# Mutating a minibinder against a Lachnospiraceae 3'-5' exonuclease

A tryptophan stood on a loop just past the end of a β-strand in the target, a 3'-5' exonuclease from Lachnospiraceae (possibly a single domain of it). A 75-residue minibinder was modelled around it.

Target sequence: MNHIVVDLEMNPISKKHPARAVCRSEIIEIGAVLIDENLNEIAAFRTYVRPEYNIRINPDVEKLTGISFAMVENAPCFSEAFHMFTDWCLGTGKEFVIHAWRNADYAQIKHEIELKGYQPSEEEKRITETP

Starting binder: VFYFFDEKSSPETALLIALLFAKLLIYQISQAISQFISSSDDDDDDDDDEKKVKKIIKYRLKKFLRHFSNFLSSL

The binder's N-terminal strand paired with the target strand leading to Trp101. Its first helix lay across the target's sheet, and its second reached the target's acidic Asp7, Glu9 and Glu29.

All structures were computed, and so was every verdict on whether a mutation helped, hurt or maintained binding; nothing was measured. Each step tested one binder mutation against the reference, meaning the best design up to that point.

## Step 1: K55R

K55R, in the second helix, was computed to be neutral. The binder's Lys55 had no lasting contact with the target, whereas arginine lay against the target's Lys63 and hydrogen-bonded to its backbone. This added contact brought no evident gain, and the starting design remained the reference.

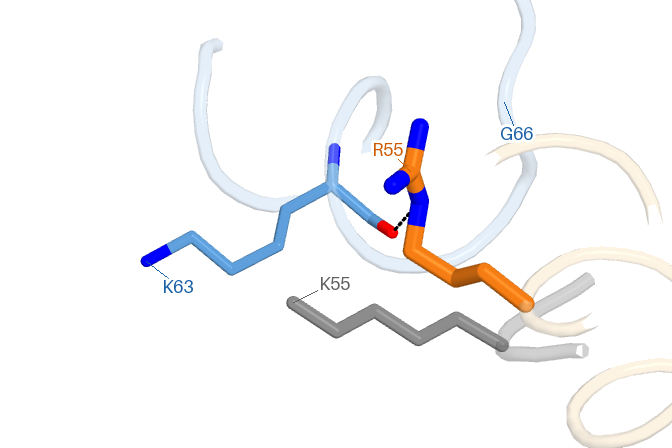
K55R near target Lys63 and Gly66, with the old side chain gray, the new one orange and target residues blue. Throughout, dashed lines are the polar contacts of just the one model drawn; the text counts only contacts that most of the models share.

## Step 2: L24V

L24V, in the first helix, was computed to be strongly unfavorable and was dropped. The leucine had nestled against the target's Val5, Val6, Asp7, Ala32 and Val33. With valine, the binder could not be placed reliably. Valine is shorter and less suited to helices, so it may have left this patch unfilled or unsettled the helix.

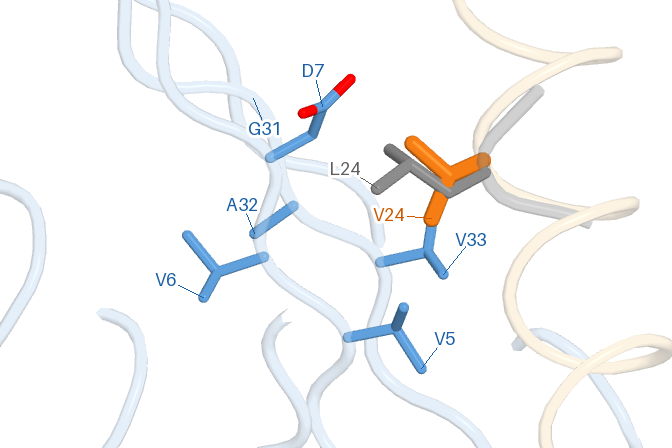
L24V with target Val5, Val6, Asp7, Ala32 and Val33.

## Step 3: I17T

The computed effect of I17T was negligible, so the reference stood. Isoleucine had rested on the target's His99, which the smaller, more polar threonine only grazed. The binder's Leu20, one helical turn away, picked up that histidine, perhaps compensating, while its Tyr3 lost touch with target Pro131.

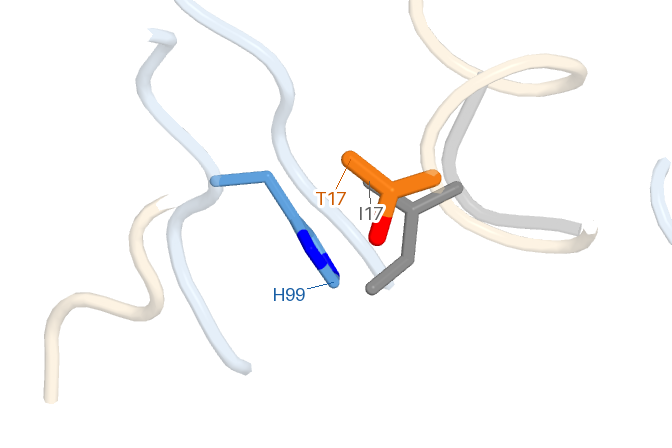
I17T beside target His99.

## Step 4: Y3S

Y3S, in the binder's strand, was computed to be favorable and became the reference. Tyrosine had leaned on the target's Pro131. Serine gave that up, kept the backbone hydrogen bonds to target Ile98 and Ala100, and both touched and hydrogen-bonded to His99. A short hydroxyl side chain apparently suited the space beside this histidine better than a large ring.

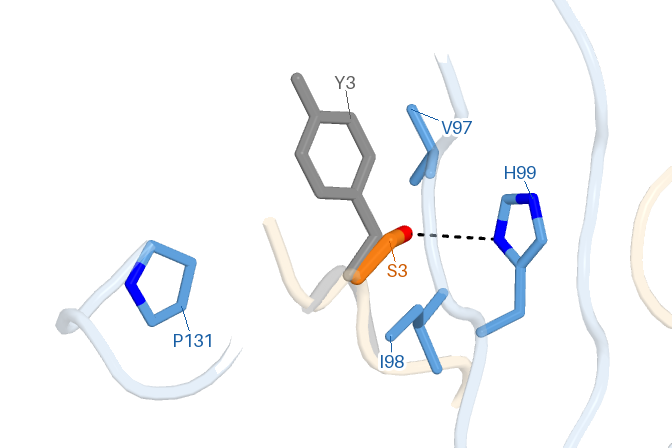
Y3S with target Ile98, His99 and Pro131.

## Step 5: F21Q

F21Q, in the first helix, was computed to be unfavorable and was not kept. The phenyl ring had fitted among the target's Val5, His99, Ala100 and Trp101. Glutamine still touched Val5 and Trp101, and hydrogen-bonded to Trp101 and the Val6 backbone, but the binder's Phe4 and Phe5 both lost contact with target Ala100. Polar bonds seemed a poor substitute for nonpolar filling.

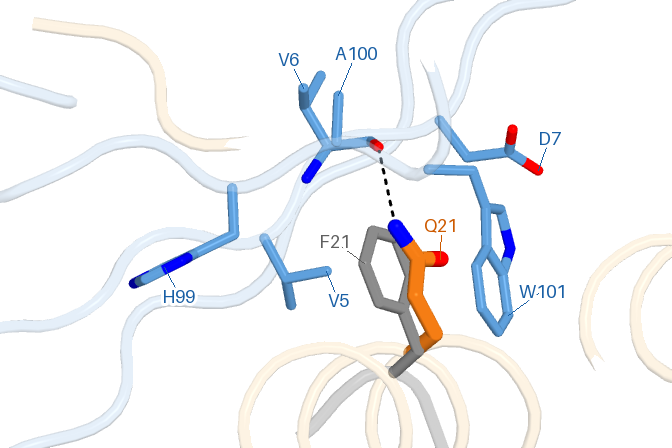
F21Q among target Val5, Val6, His99, Ala100 and Trp101.

## Step 6: Y27F

Removing a hydroxyl with Y27F made no appreciable computed difference, and tyrosine stayed. Either ring lay against the target's Val33, Ala44, Phe45 and Arg46, suggesting that the ring supplied the interaction and the hydroxyl was dispensable.

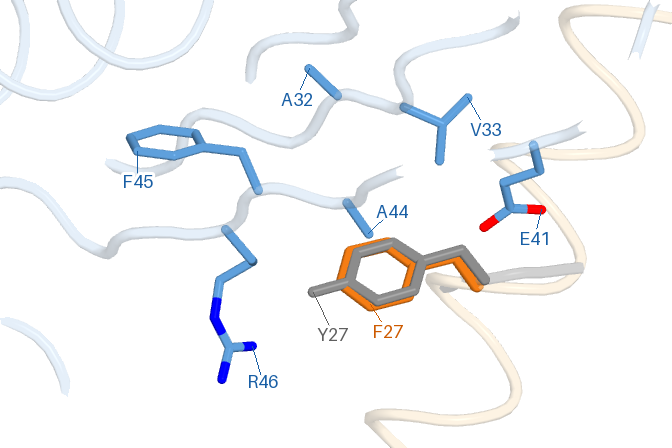
Y27F against target Val33, Ala44, Phe45 and Arg46.

## Step 7: K23Q

K23Q was computed to be neutral and was not adopted. Like lysine, glutamine touched the target's Ile35 and hydrogen-bonded to the Leu39 backbone, although it no longer packed against Leu39. A long hydrogen-bond donor appeared sufficient, with or without a charge.

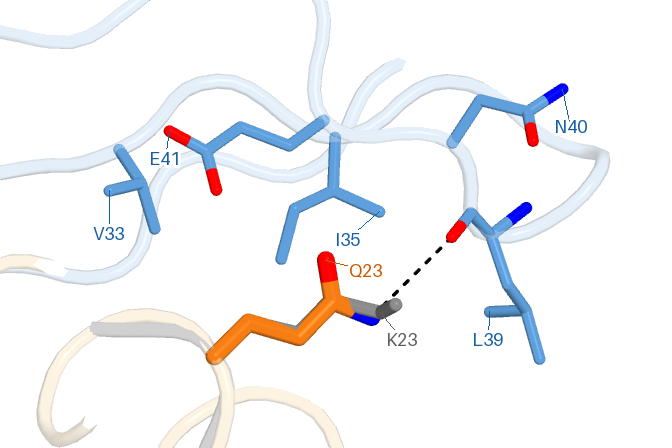
K23Q near target Ile35 and Leu39.

## Step 8: Q28Y

With Q28Y, computed binding was essentially unchanged, as was the reference. Glutamine's hydrogen bond to the target's Asp7 gave way to tyrosine packing on Arg46. The binder's Arg60 also lost its salt bridge to Asp7 and sat near the like-charged Arg46, while its Lys55 gained a hydrogen bond to the target backbone. Gains and losses may have cancelled.

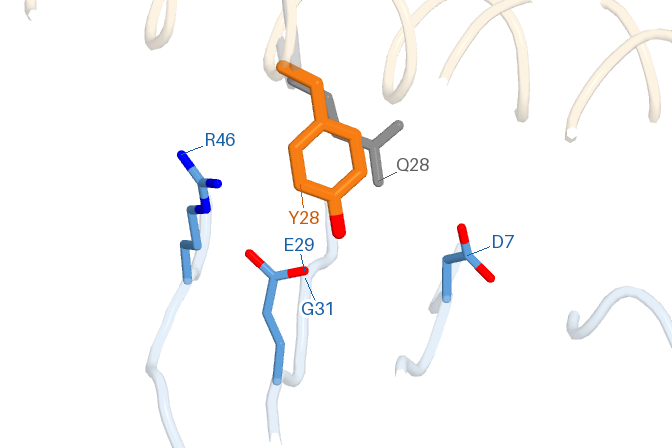
Q28Y with target Asp7 and Arg46.

## Step 9: F21Y

F21Y was computed to be highly unfavorable, and phenylalanine was retained. Tyrosine still packed against the target's Val5, Ala100 and Trp101, and added hydrogen bonds to the backbone of Val6, His99 and Trp101. However, the binder's Lys23 lost its bond to target Leu39, and its Leu24 came off Val6. The hydroxyl may have crowded a snug pocket; as with glutamine, new hydrogen bonds did not make up for a polar group here.

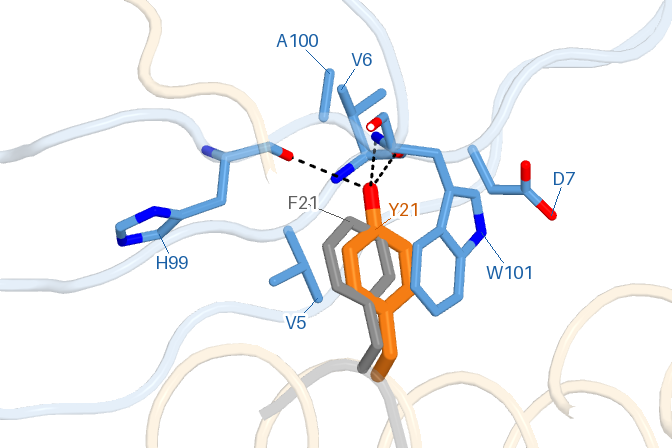
F21Y surrounded by target Val5, Val6, His99, Ala100 and Trp101.

## Step 10: K52Q

K52Q proved neutral in the computation and was set aside. Lysine had only brushed the target's Gly66 and Met71, while glutamine hydrogen-bonded to the Gly66 backbone. At the rim of the interface, such a bond probably offered little over bonding to water.

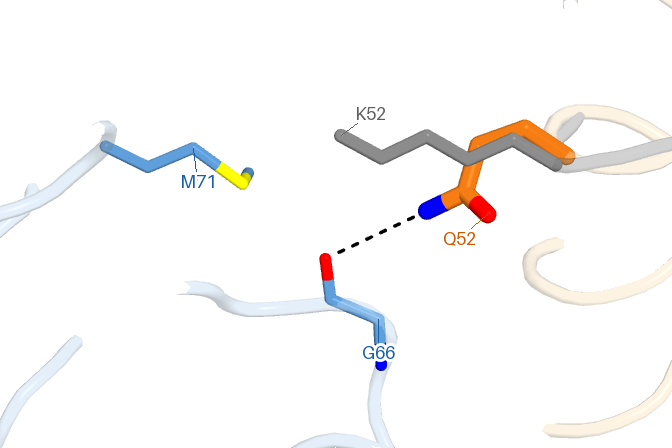
K52Q near target Gly66 and Met71.

## Step 11: Y59R

Y59R, in the second helix, was computed to be unfavorable and was discarded. Tyrosine had hydrogen-bonded to the target's Glu9 and lain against Glu9, Leu64 and Thr65. Arginine formed a salt bridge with Glu9 and still touched Leu64 and Thr65, but the binder's Gln28 and Arg60 both let go of target Asp7. Another positive charge may have disturbed the existing polar network.

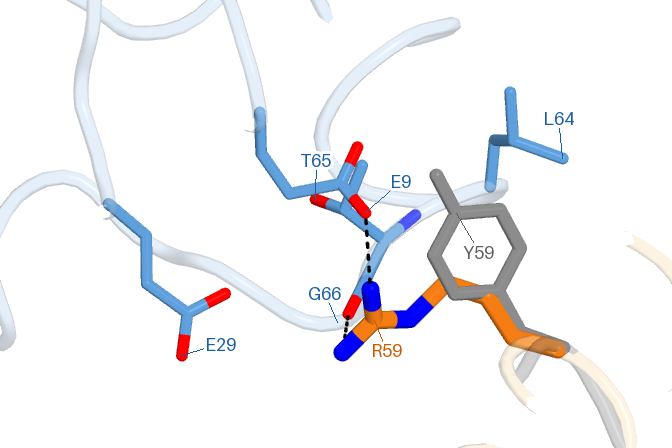
Y59R with target Glu9, Leu64 and Thr65.

## Step 12: D6V

The computed effect of D6V, in the loop after the binder's strand, was unfavorable, so aspartate stayed. It had lain against the target's Arg102, with a backbone hydrogen bond to Trp101. Valine kept that bond, added one to Ala100 and packed on Trp101. Meanwhile, the binder's Phe4 left Ala100 and Arg102, and its Phe5 lost its backbone bond to Trp101, suggesting that the branched side chain had shifted the loop.

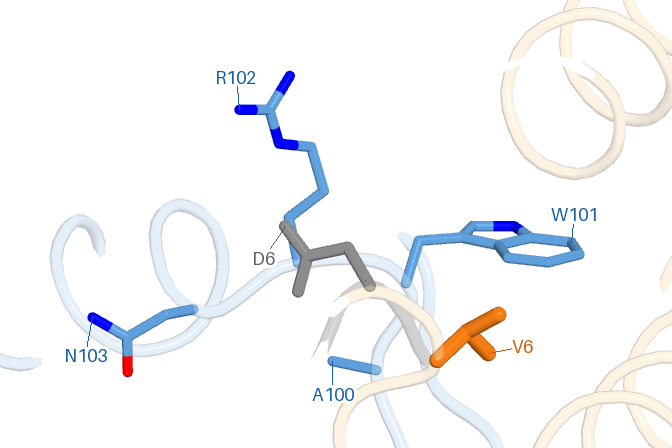
D6V beside target Ala100, Trp101 and Arg102.

## Step 13: K63M

K63M carried a large computed penalty and was rejected. The binder's Lys63 had formed salt bridges with the target's Asp7 and Glu9 and a hydrogen bond to the Leu8 backbone. Methionine, similar in length but uncharged, made no persistent contact. The binder's Arg60 also lost Asp7, and its Asp6 lost Trp101 and Arg102. The lysine's charged tip evidently helped organize this part of the interface.

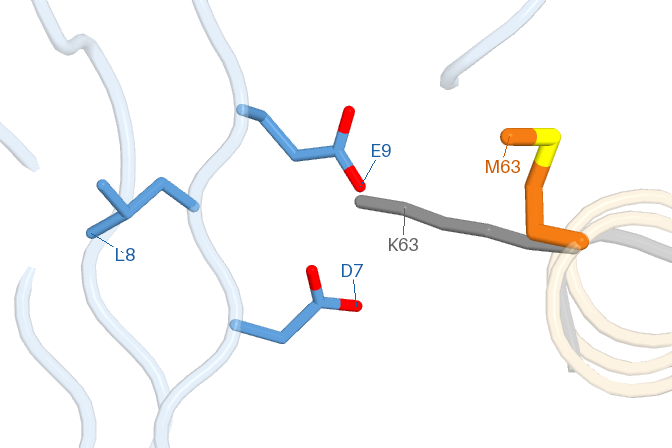
K63M facing target Asp7, Leu8 and Glu9.

## Step 14: V1F

At the binder's N-terminus, V1F was computed to be unfavorable and was not taken forward. Valine had made backbone hydrogen bonds to the target's Ile98 and Arg126 and touched Pro131. Phenylalanine kept only the Ile98 bond and leaned on Arg126. A rigid, bulky ring may have fitted this end of the strand poorly.

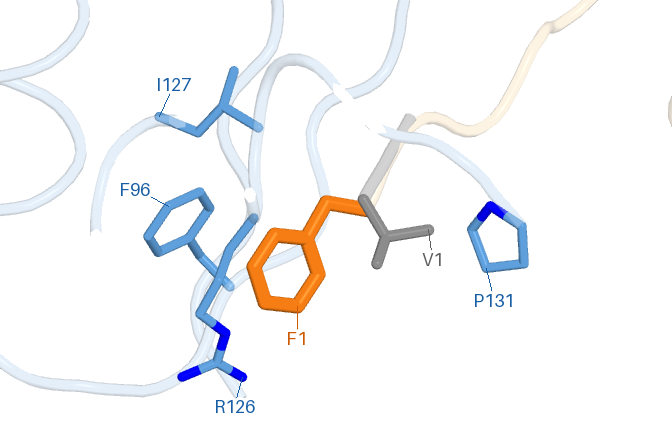
V1F near target Arg126 and Pro131.

## Step 15: V1R

V1R was computed to be neutral, leaving the reference as it was. Arginine kept the backbone bond to target Ile98 and lost valine's contacts with Arg126 and Pro131. Those contacts therefore seemed expendable, and their loss alone was unlikely to explain the phenylalanine result.

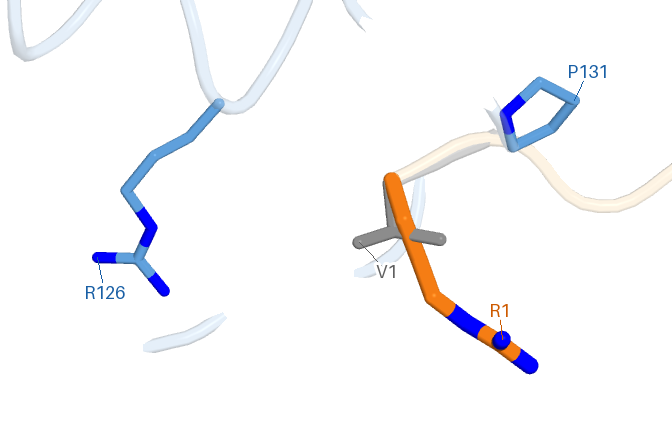
V1R with target Arg126 and Pro131.

## Step 16: F2S

F2S was computed to be unfavorable and was abandoned. The ring had sat among the target's Ile98, Ala100, Tyr106, Ile109, Ile127 and Pro131, whereas serine offered only a backbone hydrogen bond to Tyr106. The binder's Val1 and Ser3 also lost backbone bonds to the target, suggesting that filling this hydrophobic pocket held the strand in place.

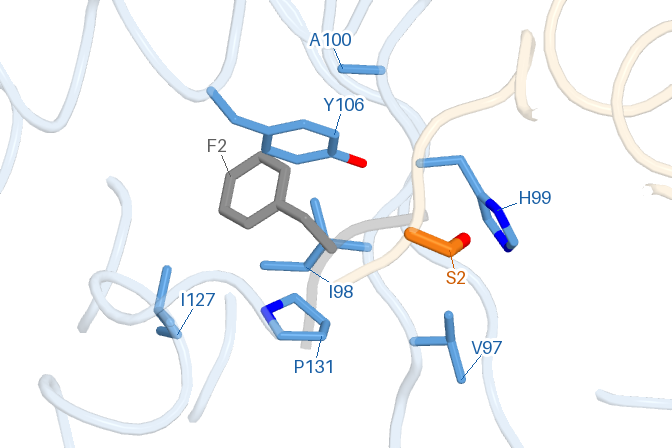
F2S with target Ile98, Ala100, Tyr106, Ile127 and Pro131.

## Step 17: V1S

V1S was computed to be favorable and joined Y3S in the reference. Serine retained the backbone bond to target Ile98 while giving up valine's contacts with Arg126 and Pro131. Arginine had shown the same pattern without a gain, so the contacts did not explain the improvement. A small polar residue may simply have sat more easily at the terminus.

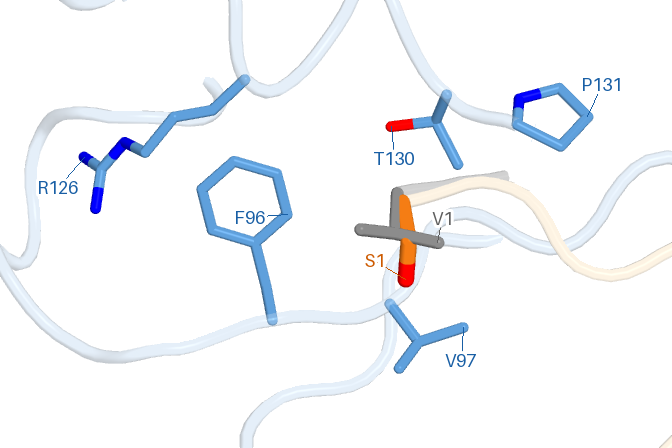
V1S near target Arg126 and Pro131.

## Step 18: H67G

Computation marked H67G, in the second helix, as unfavorable, and histidine was kept. It had covered the target's Trp101 and Arg102, while glycine scarcely reached Trp101. Contacts gained by the binder's Gln35 and Ile56 did not compensate. Both the missing ring and glycine's tendency to loosen helices could have contributed.

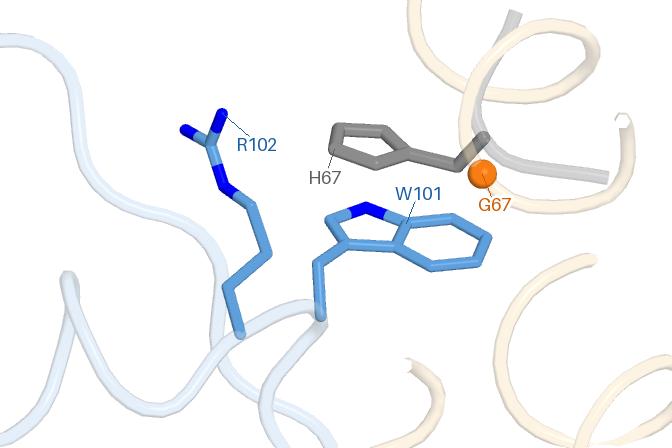
H67G beside target Trp101 and Arg102.

## Step 19: F2W

F2W was computed to be favorable and became the reference. In the preceding reference, phenylalanine had touched the target's Ile98, Tyr106 and Ile127. Tryptophan packed against Val6, Ile98, Ala100, Tyr106 and Ile109 and hydrogen-bonded to the Ile127 backbone. The larger ring probably filled the pocket more completely, consistent with the penalty for serine there.

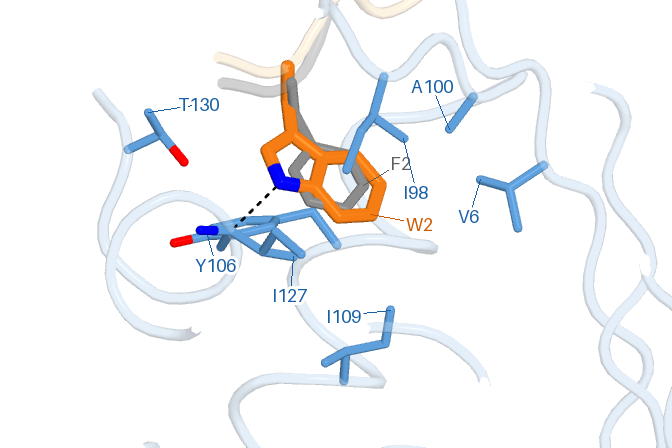
F2W among target Val6, Ile98, Ala100, Tyr106, Ile109 and Ile127.

## The final design

The best design carried V1S, F2W and Y3S, all in the N-terminal strand. It was computed to be much more favorable than the start, and its interface was predicted with confidence.

Final binder: SWSFFDEKSSPETALLIALLFAKLLIYQISQAISQFISSSDDDDDDDDDEKKVKKIIKYRLKKFLRHFSNFLSSL

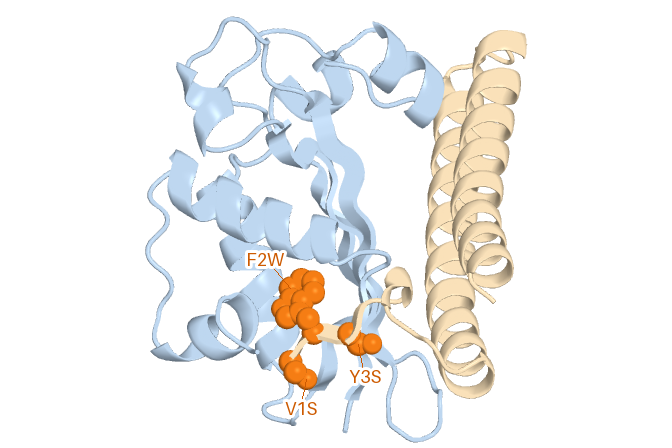
The final complex, with the target pale blue, the binder pale orange and the side chains changed from the start as orange spheres.

## What this target wants from a binder

The predictions favored a binder strand paired with the target from Ile98 to Trp101. Binder position 2 did best with tryptophan in the pocket by target Tyr106 and Ile109, flanked by serines at positions 1 and 3. Aspartate was preferred to valine at position 6, next to target Arg102.

In the first helix, the predictions favored close nonpolar fits against the target's sheet, with phenylalanine at 21 and leucine at 24. In the second, they favored lysine at 63 between target Asp7 and Glu9, tyrosine at 59, and histidine at 67 over target Trp101. Binder positions 17, 23, 27, 28, 52 and 55 tolerated the substitutions tried.

The changes computed to be most worth avoiding were adding a hydroxyl at 21, shortening 24 and removing the charge at 63. Glutamine at 21, phenylalanine at 1, serine at 2, arginine at 59 and glycine at 67 were also unfavorable. Extra hydrogen bonds or salt bridges did not by themselves improve predicted binding, especially when neighboring contacts were lost.